The target, a RelE/ParE family toxin of a type II toxin-antitoxin system from Cyanobacteriota: MSANLPIFLDSRAEEDLDAAAQWYAQQSAELALEFLDAVDAAFGFIAQFSKAGREVADGIRRVLTKKFPFCVYYKVDDGQVVIVAVLHFRRSPEAWQQRLE

The starting binder, a nanobody of 124 residues: QVQLQESGGGLVQAGGSLRLSCAASGRTSSIYIMGWFRQAPGKEREFVAAIYYVAGIPYDADSVKGRFAISRDNAKNTVYLQMNSLKPEDTAVYYCAARGFSSGVLDENGPDYWGQGTQVTVSS

Predicted starting complex, target first:
């Protein structure tokens, strides 16, 4: 079996996850856990199939989470996946594009 | 890459409390979930509790629900297991475990990293 690529979260992607998880946790702890599990599943898919995500800019790809309306934006840098953003799919592209500067 | 060091184990009377700590060092930015497993003599290692490291959202096994609480200290890369209302059945070696960003919840086949374990003994 081929090895999965290691995944790293940019600090702003960590903030995205924290904010979204806290928002779901205010509704119920179970929703927050389901959301985090869905995000982790998306990370696992990216680690195994890093070129399967839709390219949305040069070198930047995205994958949708299952069940939840979020996009995981990432790049592959020196054989590693760097998660750039985890944002609601209705967020404007500027939200993650500003992080590429 | 990641090293995990447990502390806080020991001997305690039934009904008592104990707090375990697990300090993570090395490439801790790769950790998504940290948690605790335990193994009693002659039994298989079993899940106790875990916390999503970034968001601080905990979950635990039914056998300890309401008695144990997992928490974290971001500043020290440390996760705690507060164990209350201890019973002799809680006697075990407690292992800290961590998993990176790969798939699913923390289960016995999932951790990427293990601590060396700390003994908790609950006497009658």
């Amino acid at each position: 079996m081929s090895a999965n690529l290691p995944i790293f979260l940019d600090s702003r992607a960590e903030e995205d996850l924290d904010a979204a998880a806290q928002w779901y946790a205010q509704q119920s702890a179970e929703l927050a856990l389901e959301f985090l599990d869905a995000v982790d599943a998306a990370f696992g898919f990216i680690a195994q199939f890093s070129k399967a995500g839709r390219e949305v800019a040069d070198g930047i790809r995205r994958v949708l989470t299952k069940k939840f309306p979020f996009c995981v934006y990432y790049k592959v840098d020196d054989g590693q996946v760097v998660i750039v953003a985890v944002l609601h799919f209705r967020r404007s592209p500027e939200a993650w594009q500003q992080r590429l500067e | 890459q990641v090293q995990l060091q447990e502390s806080g184990g020991g001997l305690v009377q039934a009904g008592g409390s104990l707090r375990l700590s697990c300090a993570a060092s090395g490439r801790t930015s790769s950790i998504y979930i940290m948690g605790w497993f335990r193994q009693a003599p002659g039994k298989e290692r079993e899940f106790v509790a875990a916390i999503y490291y970034v968001a601080g959202i905990p979950y635990d096994a039914d056998s300890v629900k309401g008695r144990f609480a997992i928490s974290r200290d971001n500043a020290k890369n440390t996760v705690y297991l507060q164990m209350n209302s201890l019973k002799p059945e809680d006697t075990a070696v407690y292992y800290c475990a961590a998993r990176g960003f790969s798939s699913g919840v923390l289960d016995e086949n999932g951790p990427d990293y293990w601590g060396q374990g700390t003994q908790v003994t609950v006497s009658s």

The site combined a strand bearing the target's Ile7, Phe8 and Leu9 with a helical surface between Glu14 and Gly44. All three binder loops reached it: CDR1 met Phe8 and the helix carrying Asp40, CDR2 lay against Leu33 and Leu36, and CDR3 met Ile7, Leu9, Asp40 and Phe43. Numbering is sequential along each chain, rather than following an antibody scheme.

Every structure and outcome here was computed, and no affinity was measured. Each candidate carried mutations in the binder and was compared with the reference, the best design up to that point.

With phenylalanine in place of Tyr32 and leucine in place of Tyr52, binding was expected to fall far below that of the starting design. No reliable pose emerged. Tyr32 in CDR1 had hydrogen-bonded to the backbone of the target's Leu36 and rested on Asp40 and Phe43, while Tyr52 in CDR2 had covered Leu33 and Leu36. Phenylalanine lacks the hydroxyl, a plausible cost, though the two mutations were not separated.

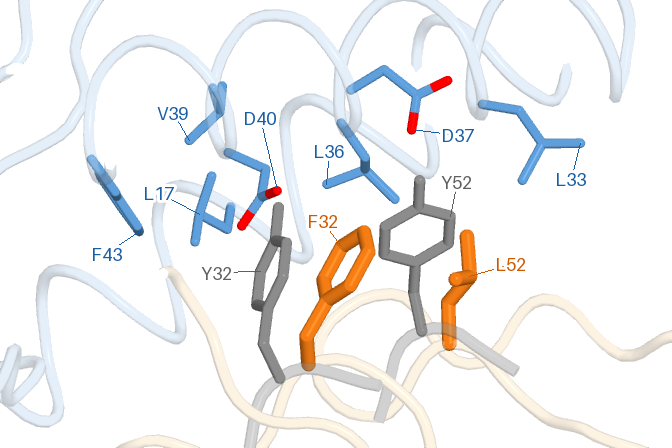
Phe32 and Leu52 near the target's Leu33, Leu36, Asp40 and Phe43, with old side chains gray, new ones orange and target residues blue. Throughout, dashed lines are the polar contacts of just the one model drawn; the description keeps to bonds found in a majority of the models.

Lysine in place of Phe101 was modeled next, and it appeared to impair binding severely. The CDR3 ring had sat against the target's Ile7, Leu9 and Phe43, whereas the lysine candidate found no dependable pose. This nonpolar patch probably could not compensate for burying a charge.

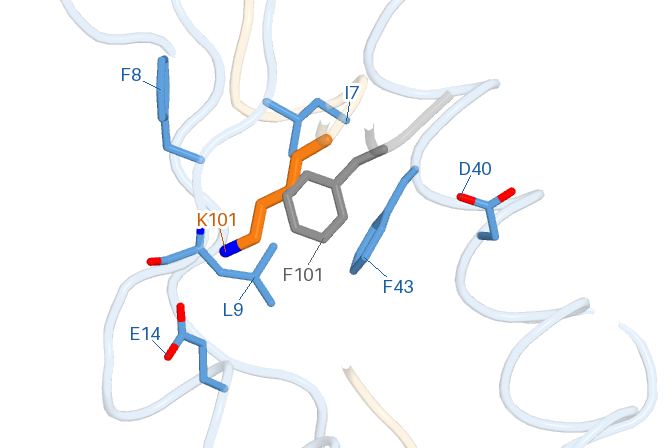
Lysine at 101, laid onto the earlier pose, near the target's Ile7, Leu9 and Phe43.

The predicted effect of proline in place of Phe101 was strongly positive. Proline kept contact with the target's Ile7 and Phe43, though not Leu9. The binder's Ser102 now reached Phe43, and its Val54 left Glu14. A compact nonpolar ring that also stiffens the backbone may have seated the loop better. This candidate became the reference.

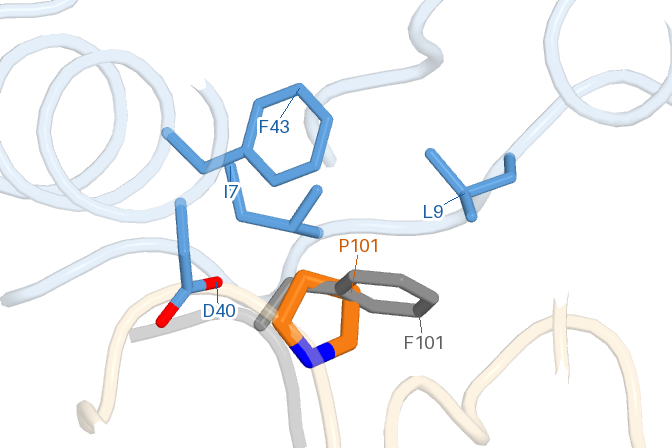
Proline at 101 beside the target's Ile7, Leu9 and Phe43.

For lysine in place of Arg99, we expected binding on par with the reference's. Arginine in CDR3 had formed a salt bridge with the target's Asp40, but lysine made no lasting contact. The bridge therefore seemed to contribute little. Arg99 was retained.

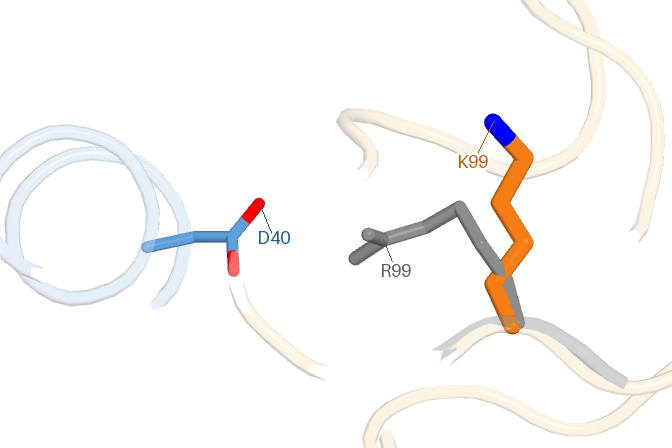
Lysine at 99 with the target's Asp40.

With lysine in place of Ala55 and leucine in place of Gly104, predicted binding worsened sharply, and the complex could not be placed with confidence. Ala55 in CDR2 had touched the target's Leu36, with a backbone hydrogen bond to Gln22, and the Gly104 backbone had bonded to Asp40. Such close approaches may leave little room for a long side chain at either position.

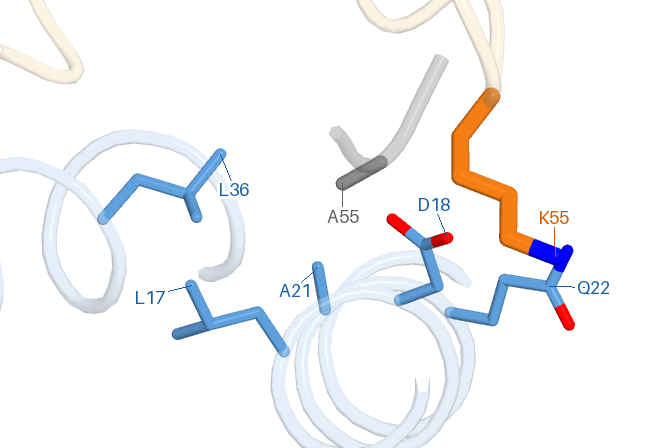
Lysine at 55 near the target's Asp18, Ala21, Gln22 and Leu36.

Once isoleucine stood in place of Ser30 and proline in place of Tyr32, binding was expected to drop steeply. The pose shifted, and position 30 moved from the target's Phe8 to Ile7 and Leu9, bonding backbone to backbone with Ile7. Pro32 kept only Asp40, losing Phe43 and the Leu36 bond. The binder's Arg27, Ala55 and Ile57 also lost their links to Phe8, Gln22 and Ala32, respectively. The new strand contacts evidently did not repay these losses.

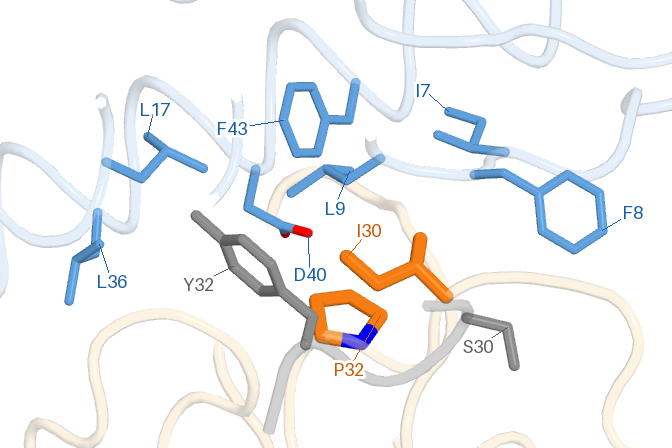
Ile30 and Pro32 near the target's Ile7, Phe8, Leu9, Leu36 and Asp40.

Modeling lysine in place of Ser102 and leucine in place of Ser103 suggested greatly impaired binding, with no trustworthy pose. Both serines had offered backbone hydrogen bonds to the target's Asp40, and Ser102 had touched Phe43. Added bulk may have kept this CDR3 turn from closing around the carboxylate.

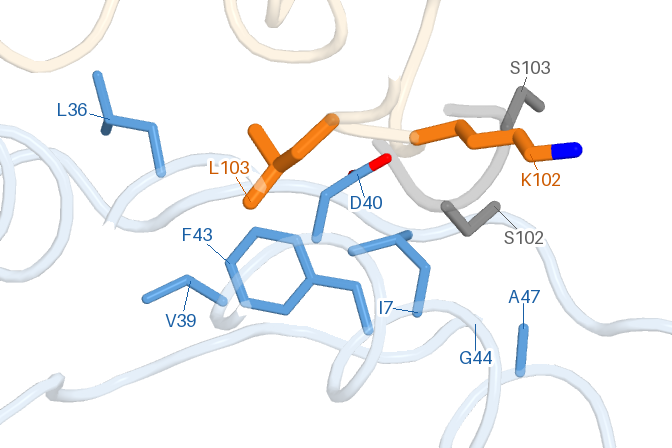
Lys102 and Leu103, laid onto the earlier pose, near the target's Asp40, Phe43 and Gly44.

Isoleucine in place of Ala55, together with glycine in place of Pro101, had a strongly negative predicted effect. No clear binding arrangement was found. Isoleucine could have crowded the approach to the target's Gln22 and Leu36, while glycine removed the ring that had met Ile7 and Phe43. Either might have sufficed.

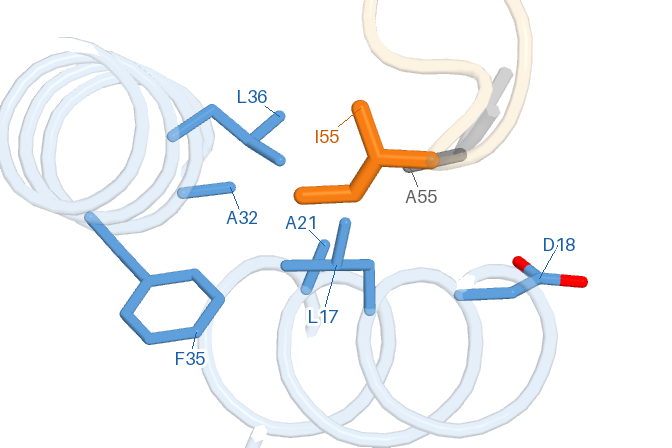
Isoleucine at 55, laid onto the earlier pose, near the target's Leu17, Ala21 and Leu36.

For tryptophan in place of Ser30 and leucine in place of Ala55, we expected much weaker binding than the reference's. Small residues beside the target's Phe8 and Leu36 had become large ones, and the pose was unresolved. Every enlargement of Ala55 had now fared badly, which suggested limited space, although each had come with another mutation.

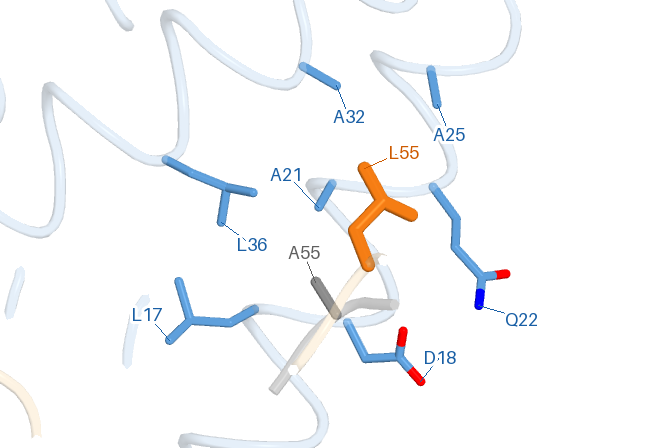
Leucine at 55 near the target's Ala21, Gln22 and Leu36.

With tryptophan in place of Ile57, computed binding worsened greatly. Isoleucine in CDR2 had lain on the target's Ala32, Leu33 and Leu36. Tryptophan gave up Leu33 and reached Gln22 and Ala25, while the binder lost the bond from Ala55 to Gln22 and the bridge from Arg99 to Asp40. The large ring probably displaced its neighbors, so reaching more of the target did not mean fitting it better.

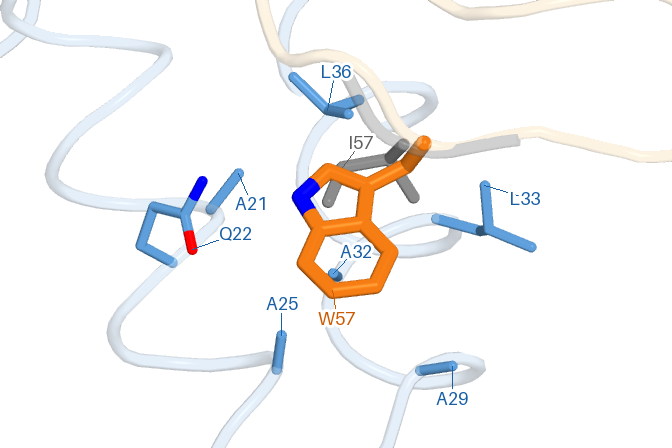
Tryptophan at 57 among the target's Gln22, Ala25, Ala32, Leu33 and Leu36.

With glutamine in place of Pro58, binding was expected to decrease. Proline had only grazed the target's Leu33, glutamine made no steady contact, and the binder's Val54 regained Glu14. These contacts hardly explained the decline; proline may have helped to shape CDR2.

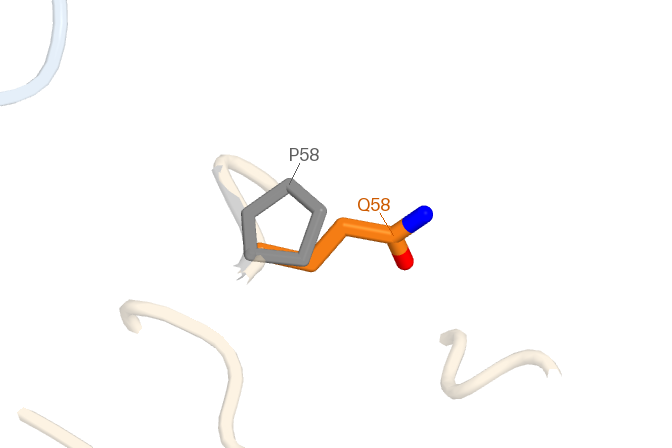
Glutamine at 58, with no target residue close enough to be drawn.

Arginine in place of Ser29 and asparagine in place of Tyr52 appeared, when modeled, to impair binding badly. Ser29 in CDR1 had paired backbone to backbone with the target's Leu9, and Tyr52 had covered Leu33 and Leu36. Without a credible pose, the loss could not be traced to either mutation.

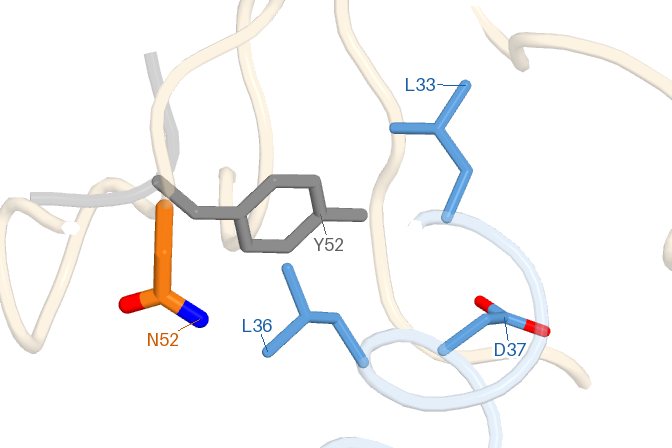
Asparagine at 52 near the target's Leu33, Leu36 and Asp37.

The computed effect of isoleucine in place of Ser30 and lysine in place of Ser102 was strongly negative. Yet Ile30 still touched the target's Phe8, Lys102 kept the backbone bond to Asp40, and the binder's Val54 regained Glu14. Position 102 did lose Phe43, but the contacts alone did not account for so large a decline.

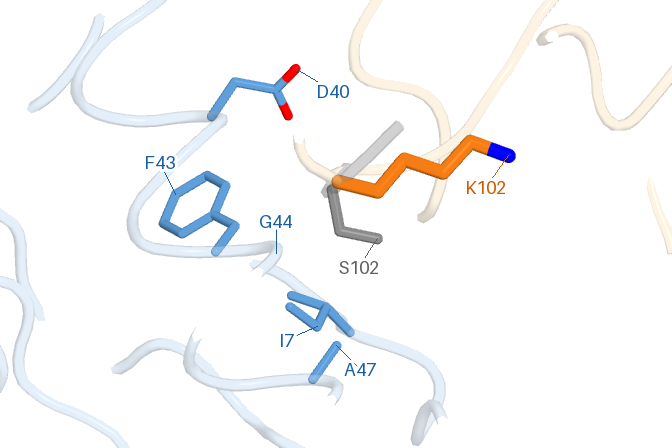
Lysine at 102 near the target's Asp40, Phe43 and Gly44.

For serine in place of Tyr32 and threonine in place of Gly104, we expected far weaker binding, and no firm pose was obtained. Serine was probably too short to replace tyrosine against the target's Leu36 and Phe43. Threonine put a branched side chain where the glycine backbone had approached Asp40, another possible cost.

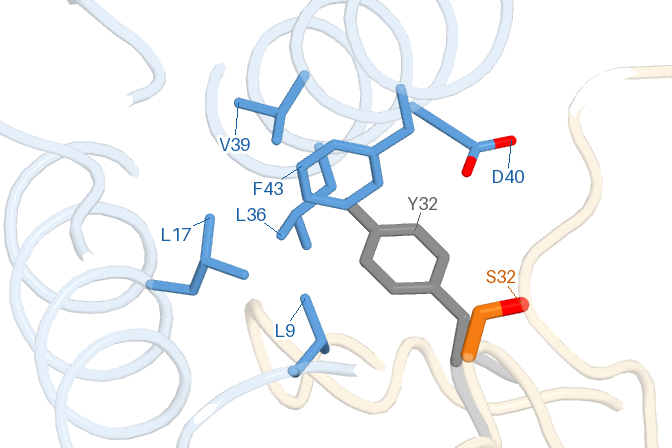
Serine at 32, laid onto the earlier pose, near the target's Leu36, Asp40 and Phe43.

With glycine in place of Ser102 and threonine in place of Val105, predicted binding improved. Gly102 gave up the target's Phe43 but kept the backbone bond to Asp40, and the binder's Pro101 gained Leu9. Threonine, like valine, merely brushed Asp37. Glycine may have let the turn settle, and threonine may have better suited an acidic neighbor. Both were carried into the new reference.

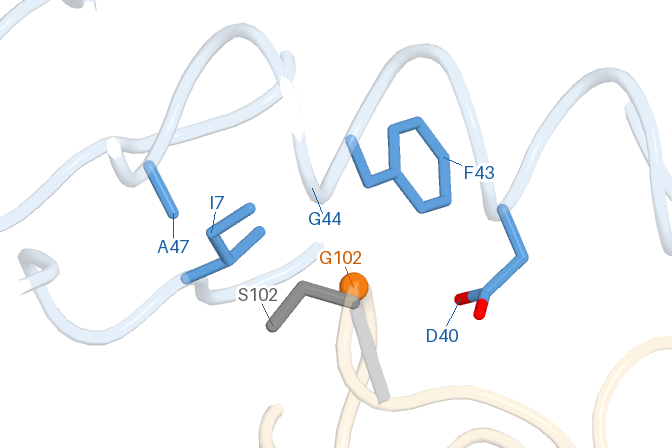
Glycine at 102 near the target's Ile7, Asp40 and Phe43.

Once glycine stood in place of Ser30 and asparagine in place of Tyr52, binding was expected to increase. Gly30 only skimmed the target's Ile7 and Phe8. Asn52 kept Leu36 but lost Leu33 and a hydrogen bond that tyrosine had by then formed with Asp37. The binder's Ile57 traded Ala32 and Leu36 for Ala21, and its Ser103 released Asp40. Smaller residues may have eased the fit, though these contacts did not explain the gain. This became the reference, suggesting that Asn52's earlier poor showing reflected Arg29 or the different background.

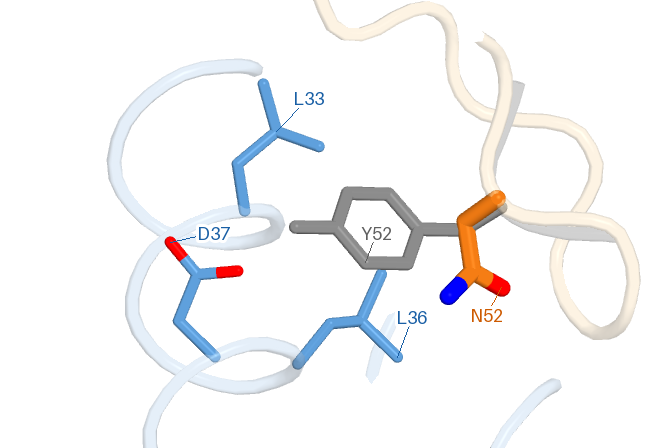
Asparagine at 52 beside the target's Leu33, Leu36 and Asp37.

Valine in place of Ser29 was modeled, and it appeared to impair binding severely. The backbone pairing with the target's Leu9 gave way to contact with Phe8, the pose shifted, and the binder's Pro101 lost Phe43. This single mutation suggested that a small residue here kept CDR1 aligned with the strand, consistent with the earlier arginine result.

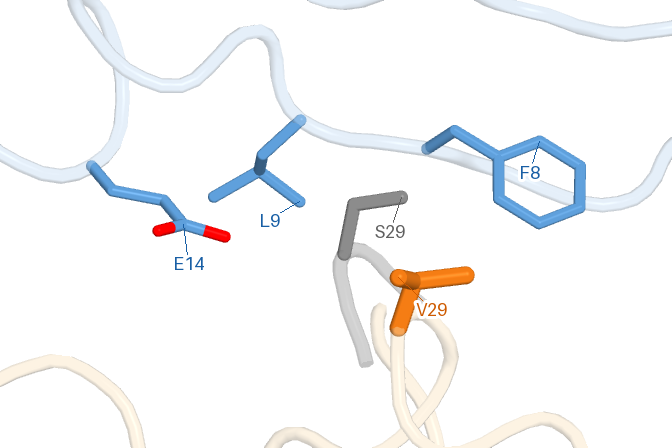
Valine at 29 near the target's Phe8, Leu9 and Glu14.

Lysine in place of Arg27, with glycine in place of Ile57, had a strongly negative predicted effect and left the pose uncertain. Arg27 had rested on the target's Phe8 and hydrogen-bonded to Gln80, while Ile57 had covered Ala21 and Leu33. Lysine lacks arginine's flat, hydrogen-bonding tip, and glycine offers no side chain for packing, so both may have contributed.

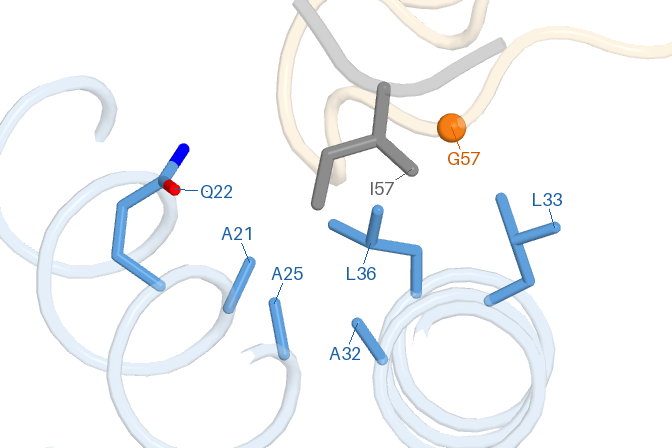
Glycine at 57, laid onto the earlier pose, near the target's Ala21 and Leu33.

For lysine in place of Thr28 and leucine in place of Tyr32, we expected much weaker binding. Lys28 lost threonine's faint contact with the target's Glu14. Leu32 kept Asp40 but lost Phe43 and the Leu36 bond, and the binder's Ser29 unpaired from Leu9. Its Ile57 returned from Ala21 to Ala32 and Leu36, and Ser103 regained Asp40, apparently without making up for the loosened CDR1.

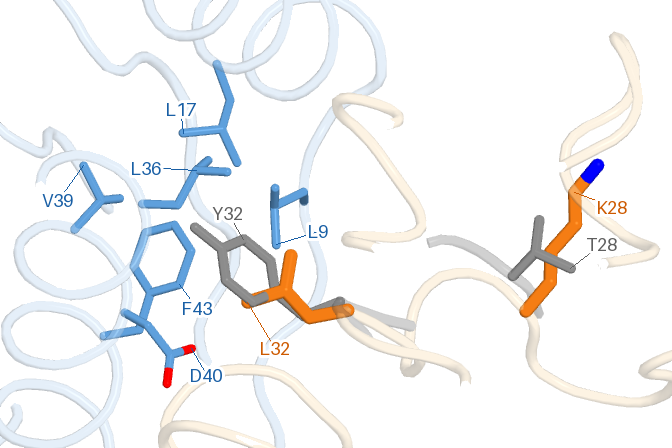
Lys28 and Leu32 with the target's Leu9, Leu36, Asp40 and Phe43.

The best design overall carried Gly30, Asn52, Pro101, Gly102 and Thr105. It had a confidently modeled interface and was predicted to bind far better than the start.

Its sequence: QVQLQESGGGLVQAGGSLRLSCAASGRTSGIYIMGWFRQAPGKEREFVAAINYVAGIPYDADSVKGRFAISRDNAKNTVYLQMNSLKPEDTAVYYCAARGPGSGTLDENGPDYWGQGTQVTVSS

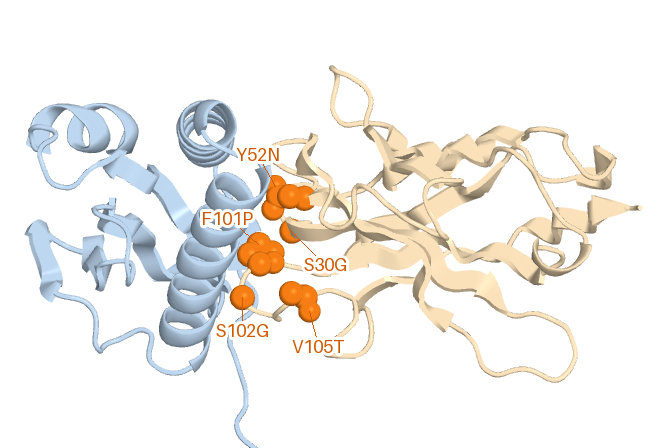
The final complex, with the target pale blue, the binder pale orange and side chains that differ from the start as orange spheres.

For this target, the predictions favored a close fit supported by backbone hydrogen bonds. In CDR1, they favored Ser29 paired with the target's Leu9, Arg27 against Phe8 and Gln80, and Tyr32 linking Leu36, Asp40 and Phe43. Every replacement of Tyr32 fared badly, though none was tested alone. In CDR2, they favored small Ala55 beside the target's Gln22 and medium-sized, nonpolar Ile57 on Ala21 and Leu33, with Pro58 retained and no need for a ring at 52. In CDR3, they favored compact Pro101 on the target's Ile7, Leu9 and Phe43, with glycines at 102 and 104 presenting their backbones to Asp40. The Arg99 salt bridge seemed dispensable.

The changes to avoid, by these predictions, were lysine at 101, valine at 29, tryptophan at 57 and glutamine at 58. On the less direct evidence of paired mutations, they also included bulky side chains at binder positions 30, 55, 102 and 104.